Designing a nanobody against a bacterial thioredoxin

The surface this nanobody covers is part helix and part loop. The helical side presents an aspartate among threonine, leucine, proline and asparagine residues, while the loops contribute a tryptophan and a short stretch around an arginine. The target is thioredoxin from a Betaproteobacteria bacterium.

Target sequence: MLIRCPHCKIKNRIPEDRLDEALQCGRCHQTIFEGAVVDLSESEWADIANHSNRLMVIDFWAEWCGPCKTMAPQFEIVASQLPAIRFAKINTDLAPNLSSTLAIRSIPTLLLWKNGRELDRRAGAMPASALRAWLERHGSDRS

Starting nanobody: QVQLQESGGGLVQPGGSLRLSCAASGTAVSIANLGWYRQAPGKERELVASIYVDGPIIYAESVEGRFTISRDNVKNTLYLQMNSLKPEDTAMYYCRDLESFSWGQGTQVTVSS

The predicted pose of the binder on its target:
Amino acid sequence: MLIRCPHCKIKNRIPEDRLDEALQCGRCHQTIFEGAVVDLSESEWADIANHSNRLMVIDFWAEWCGPCKTMAPQFEIVASQLPAIRFAKINTDLAPNLSSTLAIRSIPTLLLWKNGRELDRRAGAMPASALRAWLERHGSDRS
Amino acid sequence: QVQLQESGGGLVQPGGSLRLSCAASGTAVSIANLGWYRQAPGKERELVASIYVDGPIIYAESVEGRFTISRDNVKNTLYLQMNSLKPEDTAMYYCRDLESFSWGQGTQVTVSS
Repeated sequence: MLIRCPHCKIKNRIPEDRLDEALQCGRCHQTIFEGAVVDLSESEWADIANHSNRLMVIDFWAEWCGPCKTMAPQFEIVASQLPAIRFAKINTDLAPNLSSTLAIRSIPTLLLWKNGRELDRRAGAMPASALRAWLERHGSDRS
Repeated sequence: QVQLQESGGGLVQPGGSLRLSCAASGTAVSIANLGWYRQAPGKERELVASIYVDGPIIYAESVEGRFTISRDNVKNTLYLQMNSLKPEDTAMYYCRDLESFSWGQGTQVTVSS
């Protein structure tokens, strides 16, 4: 599958059986899924959802959404603080089928995903502290 | 509430042109974030073009240079001008208010010789 590096934007070919490894970009050598927010297409999400078991939080957003843009830097802050959780964003204007399937009815919506299923969701923008607290209640390091 | 009604589809030969219309009510097209989507047989819906109040016009790569999205504020209508039509443009075309997450019934475009 092809995943866009969050740092240099080059697409990286990643085998399905290596998705849960610590992956580095082939061009810039920075980590793809740790400490940064990955911009996923609808098809890239489908591939990850079917082949990854890692805990992931997804920010559903769009360009017309003012609260989405206000939350984006808060989401990036928490990504840098919690590198054990994978952070992604999906543009709902470019993902109409996924938005329908997941019943995304408002944005921003944050979706928590692991092992092929939804664990929780939150509608509405939130500051970094609230986001971090929410994720820590579900965090994999607390087993 | 916002309602959008698509029209202007039909049968056209390859290389031909059509203009799709989306009549709006419950909002003004001048202040709405709007888009055209399509669904070809056996495929999922995809964005064709979007027009944002305060942002750029966006086109799918497959239609760039051939399709033009525009507003008519007097008629309160969104248009999609489709030129140089190809058989792969055959689909049901939908107008959408991007904020409402709802779909109209669509208008069929068929490009066939």

All structures and binding outcomes here are computational, predicted from modelled interfaces rather than measured. Numbering runs sequentially along each chain and follows no antibody scheme. Mutations are always in the nanobody, and each is made on the running best and compared with it.

1. Y52W changes a CDR2 tyrosine that rests against target W64 and hydrogen-bonds to target D93. The design scores far below the start. The model cannot place it reliably, perhaps because tryptophan is bulkier and lacks the tyrosine hydroxyl.

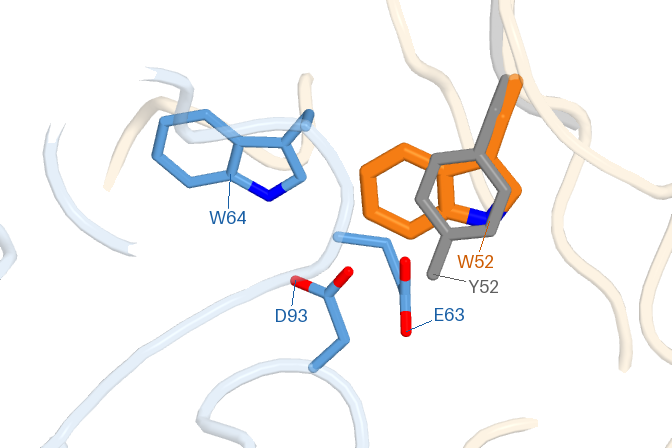
Y52W overlaid on the earlier pose, with the old side chain gray, the new one orange and target E63, W64 and D93 blue. These views use one predicted model apiece and draw its polar contacts as dashes; some don't hold up in repeat predictions, and the text doesn't count them.

2. L98F replaces a CDR3 leucine touching target W64 and D93. It ranks about level with the start, so leucine stays. Phenylalanine meets the same two residues, which suggests that extra hydrophobic surface adds little here.

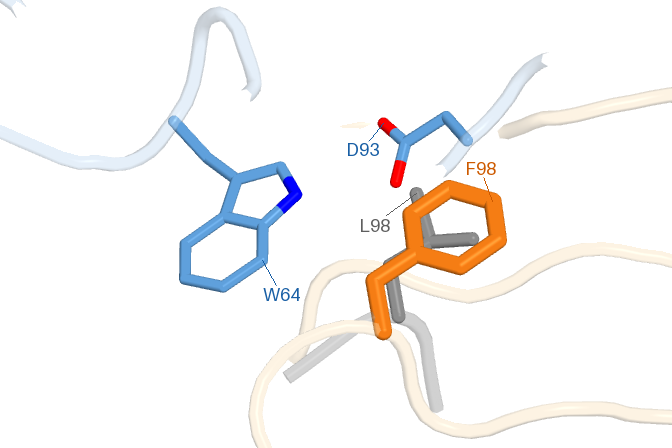
L98F beside target W64 and D93.

3. F101M swaps out a CDR3 phenylalanine lying against target T92 and R105. The calculation has no real preference, and phenylalanine is retained. Methionine contacts target I104 and R105, so a flexible nonpolar chain seems able to offer comparable packing.

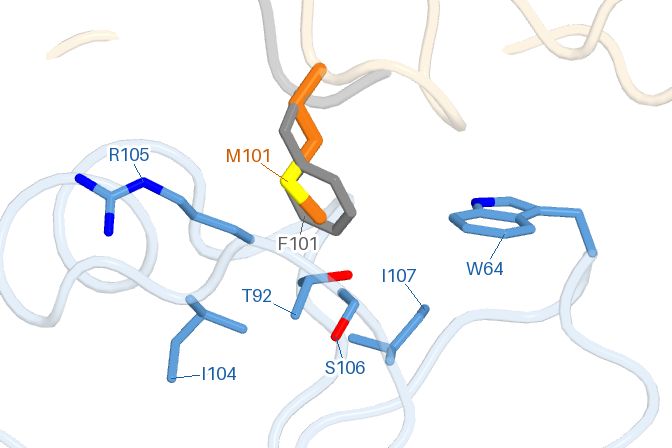
F101M with target W64, T92 and I104 through I107.

4. L98D puts an acid in place of the leucine next to target W64 and D93. This design is much less likely to bind, by the model. No dependable pose emerges, but repulsion between the new carboxylate and target D93 is a plausible cause.

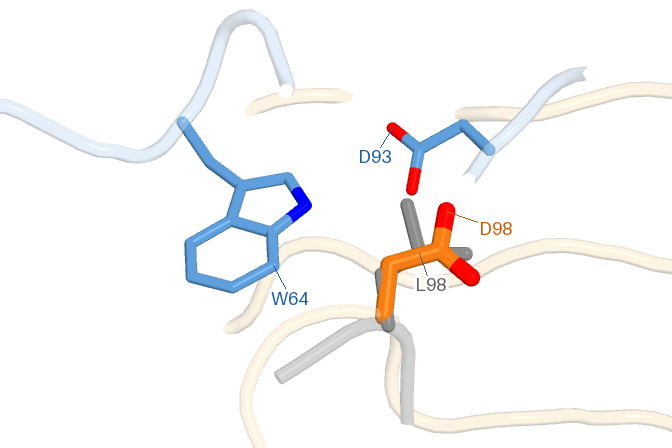
L98D superimposed on the earlier pose, near target W64 and D93.

5. R96Y alters a CDR3 arginine that only grazes target T92 and P96. It ranks lower than the start. Its placement is uncertain, and such slight original contacts do not explain the loss.

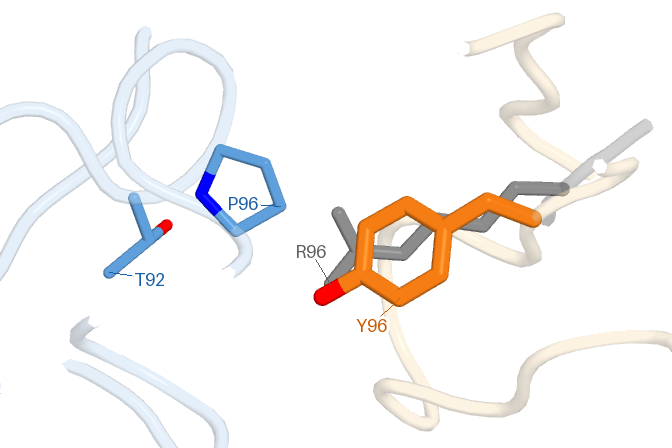
R96Y alongside target T92 and P96.

6. L98K substitutes lysine for the leucine contacting target W64 and D93. The design scores above the start and becomes the running best. Lysine keeps both contacts and adds a salt bridge to target D93. Its methylene chain probably does the leucine's packing while the amine pairs with the acid.

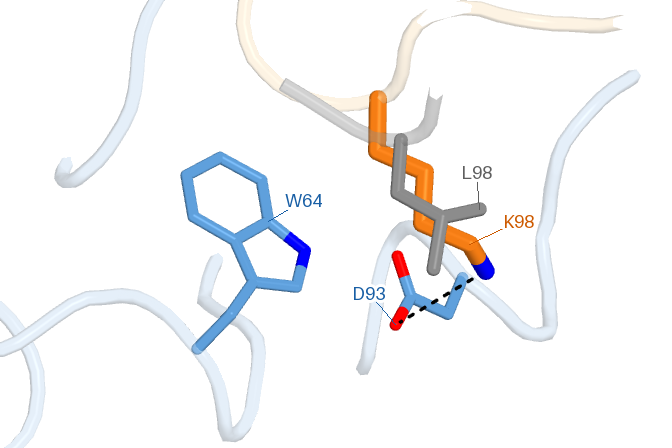
L98K next to target W64 and D93.

7. A32N mutates a CDR1 alanine with no consistent target contact. The calculation strongly disfavors it. Asparagine makes no steady contact either, but binder R96 now touches target P96, binder F101 reaches target S99, and binder K98 loses its salt bridge. The damage may therefore be indirect, through a shift in how the loops sit.

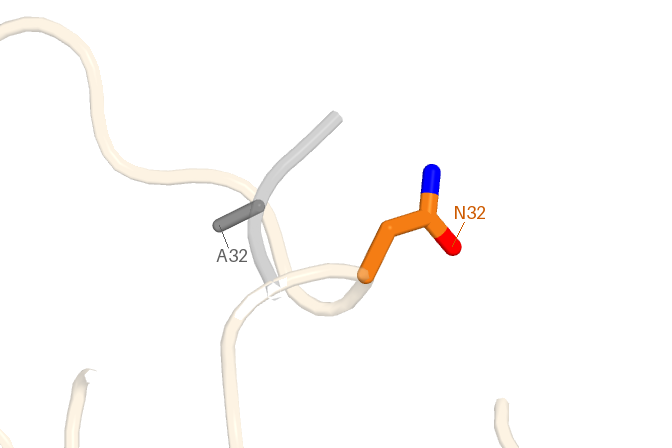
A32N, with no target residue near enough to draw.

8. K98W replaces the lysine that lies against target W64 and pairs with target D93. It ranks far lower than the running best. The model finds no convincing arrangement, possibly because the large indole is hard to fit and cannot form the salt bridge.

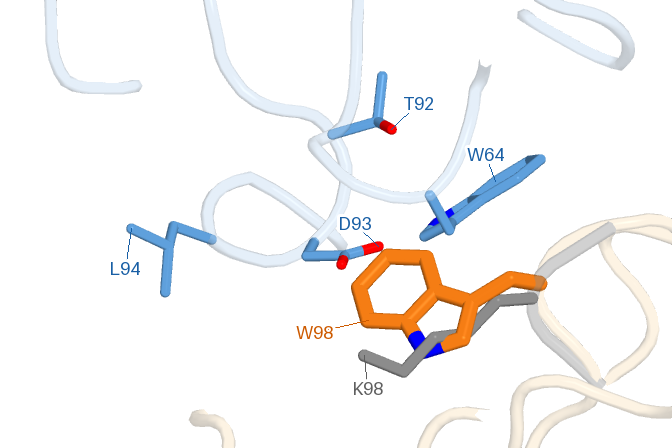
K98W laid over the earlier pose, with target W64, T92, D93 and L94.

9. E99V changes a CDR3 glutamate that leans on target W64. The result is expected to be a much weaker binder. With no trustworthy pose to inspect, one guess is that a short, branched, nonpolar residue suits this loop position poorly.

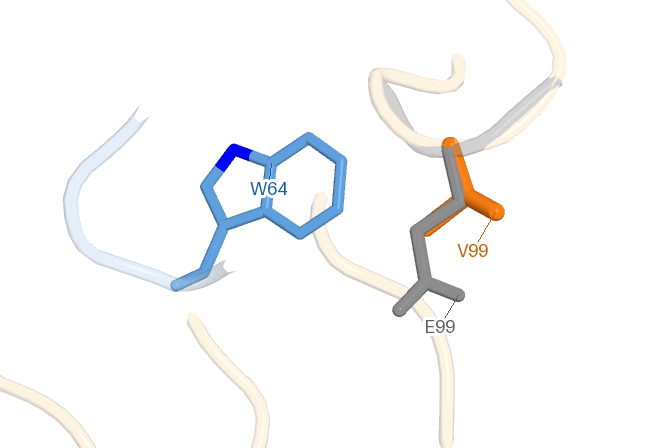
E99V near target W64.

10. F101Y adds a hydroxyl to a ring that, in the running best, contacts target T92 and the whole loop from I104 to I107. The design scores far below that reference. Its binding geometry is unresolved; the hydroxyl may lack either room or a hydrogen-bond partner.

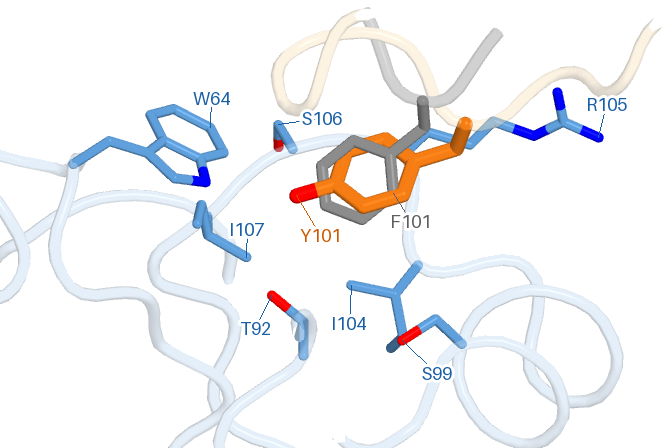
F101Y among target W64, T92, S99 and I104 through I107.

11. N33P exchanges a CDR1 asparagine touching target W64 for proline. It is favored by the calculation and joins K98 in the running best. Proline keeps that contact, although binder Y52 loses its hydrogen bond to target D93. The gain may come from a stiffer loop or a good fit between the proline ring and the indole.

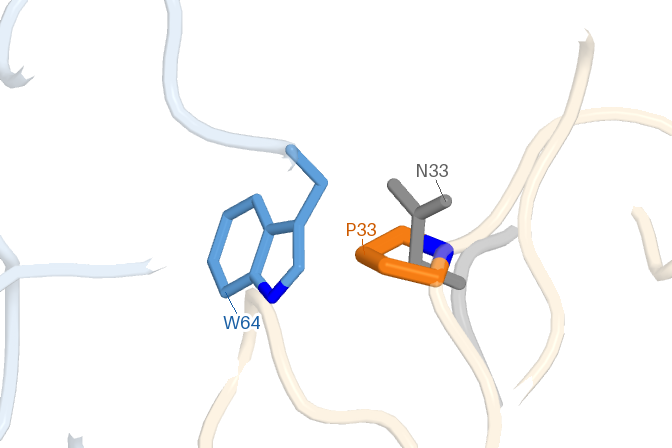
N33P beside target W64.

12. K98M puts methionine where lysine contacts target W64 and forms the salt bridge to target D93. The design ranks much lower. Methionine still touches both residues and has a similar shape, making this the clearest sign that the positive charge matters.

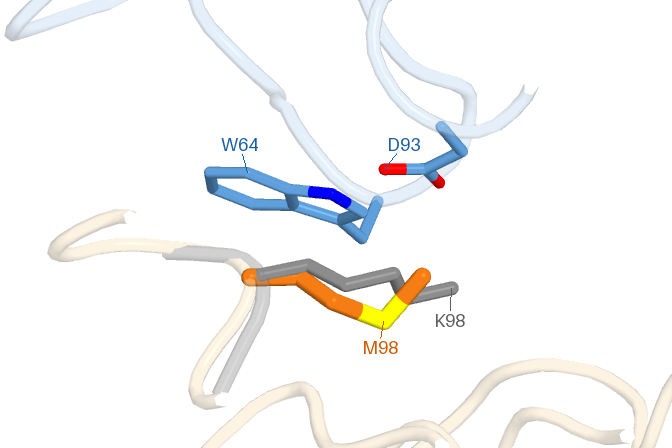
K98M with target W64 and D93.

13. P33I replaces the proline sitting against target W64. By the model, binding becomes far less likely. Isoleucine preserves that contact, but binder L47 parts from target L94. Nonpolar character alone seems insufficient, and proline's shape may help set the nanobody's orientation.

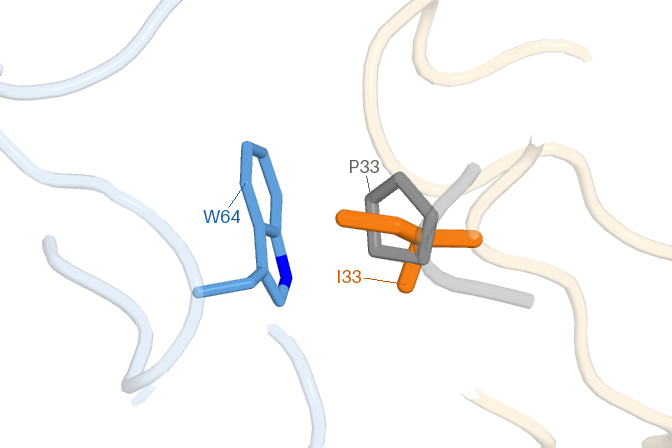
P33I next to target W64.

14. S50Q lengthens a CDR2 serine that just brushes target D93. It scores below the running best. Glutamine makes the same marginal contact, so the contacts offer no clear reason for the drop.

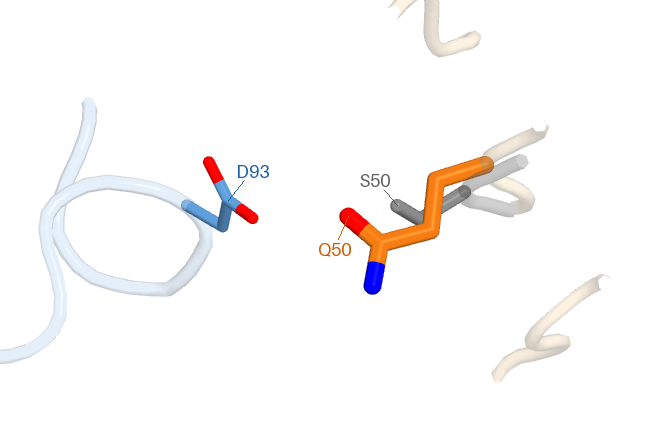
S50Q near target D93.

15. E99R reverses the charge of the glutamate resting on target W64. This design is expected to be a stronger binder and is carried forward with P33 and K98. Arginine contacts the same tryptophan and gains no new partner. A cation–π interaction could explain the improvement, as could having less negative charge in the neighborhood of target D93.

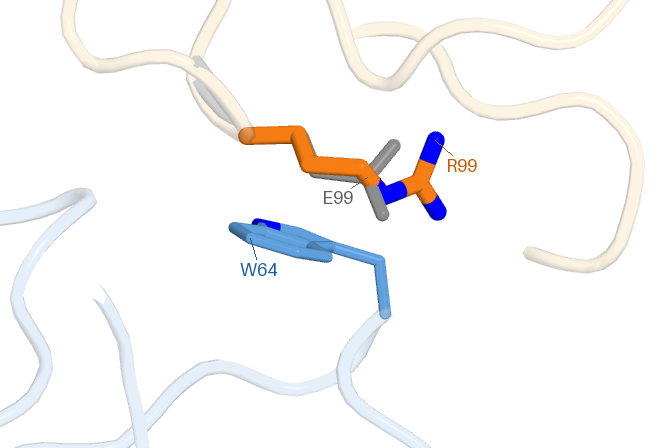
E99R alongside target W64.

16. R99F trades that arginine, still against target W64, for an aromatic ring. The mutation is heavily disfavored by the calculation. Phenylalanine does reach the tryptophan, so contact alone is apparently not enough. Together with the valine result, this suggests a preference for long, charged side chains over hydrophobic ones.

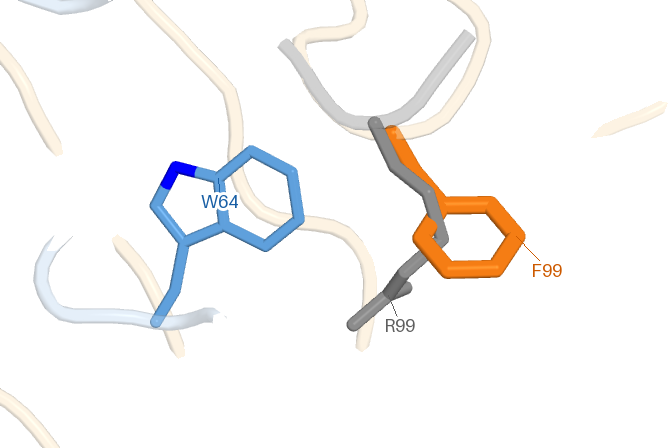
R99F beside target W64.

17. K98Y places tyrosine at the lysine that touches target W64 and pairs with target D93. It scores far below the running best. Tyrosine keeps both contacts and binder Y52 regains its hydrogen bond to target D93, but binder F101 loses touch with target I104 and S106. The recovered bond presumably cannot make up for the missing charge and packing.

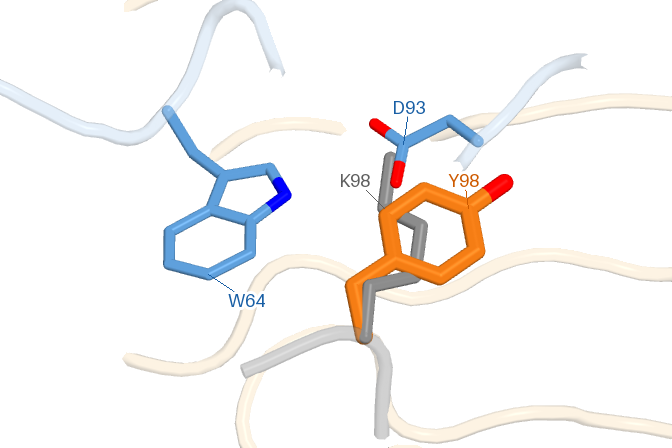
K98Y with target W64 and D93.

18. F101R introduces arginine where phenylalanine nestles against target T92 and I104 through I107. The model expects a far weaker binder. It settles on no reliable pose, and a likely difficulty is putting a positive charge where a nonpolar ring fits, close to target R105.

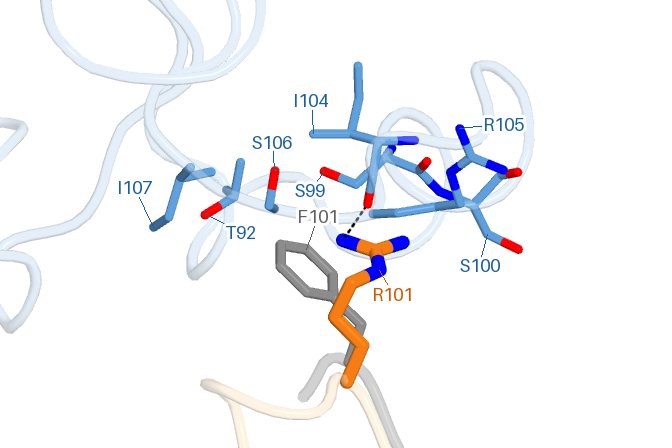
F101R among target T92, S99, S100 and I104 through I107.

The best design overall is design 15, which carries N33P, L98K and E99R. It ranks far higher than the start, and its interface is predicted with confidence.

Final nanobody: QVQLQESGGGLVQPGGSLRLSCAASGTAVSIAPLGWYRQAPGKERELVASIYVDGPIIYAESVEGRFTISRDNVKNTLYLQMNSLKPEDTAMYYCRDKRSFSWGQGTQVTVSS

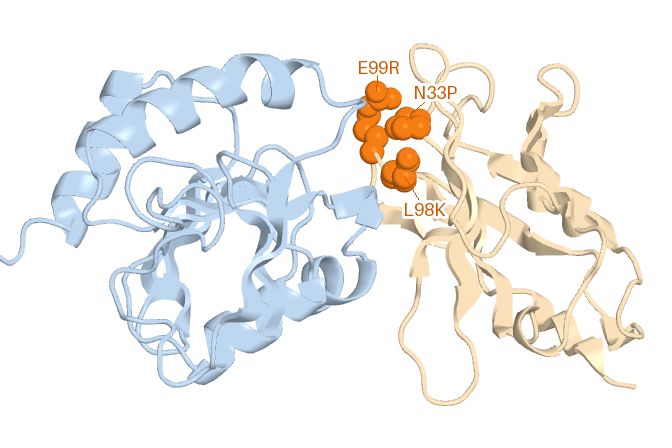
The final complex, with the target pale blue, the nanobody pale orange and the side chains from N33P, L98K and E99R as orange spheres.

For this target, the predictions favor a binder that surrounds target W64 and offers a positive charge to target D93. Lysine at binder position 98 serves both purposes, while P33, Y52 and R99 complete the group around the tryptophan. Binder position 101 covers target T92 and the I104 to I107 loop and appears to need a nonpolar side chain: phenylalanine, or perhaps methionine, which matches it in the starting background.

The modelled framework holds the helical side, though no mutation tests it. Binder Y37 hydrogen-bonds to the backbone of target D93, binder Y37 and W103 meet target P96, binder L47 touches target L94, and the backbone of binder R45 bonds to target N97. From CDR3, R96 adds a hydrogen bond to the backbone of target T92.

On the binder, the calculations argue against acidic or neutral residues at 98, hydrophobic ones at 99, tyrosine or arginine at 101, isoleucine at 33, tryptophan at 52 and tyrosine at 96. They also favor leaving A32 and S50 small, even though these make little or no contact with the target.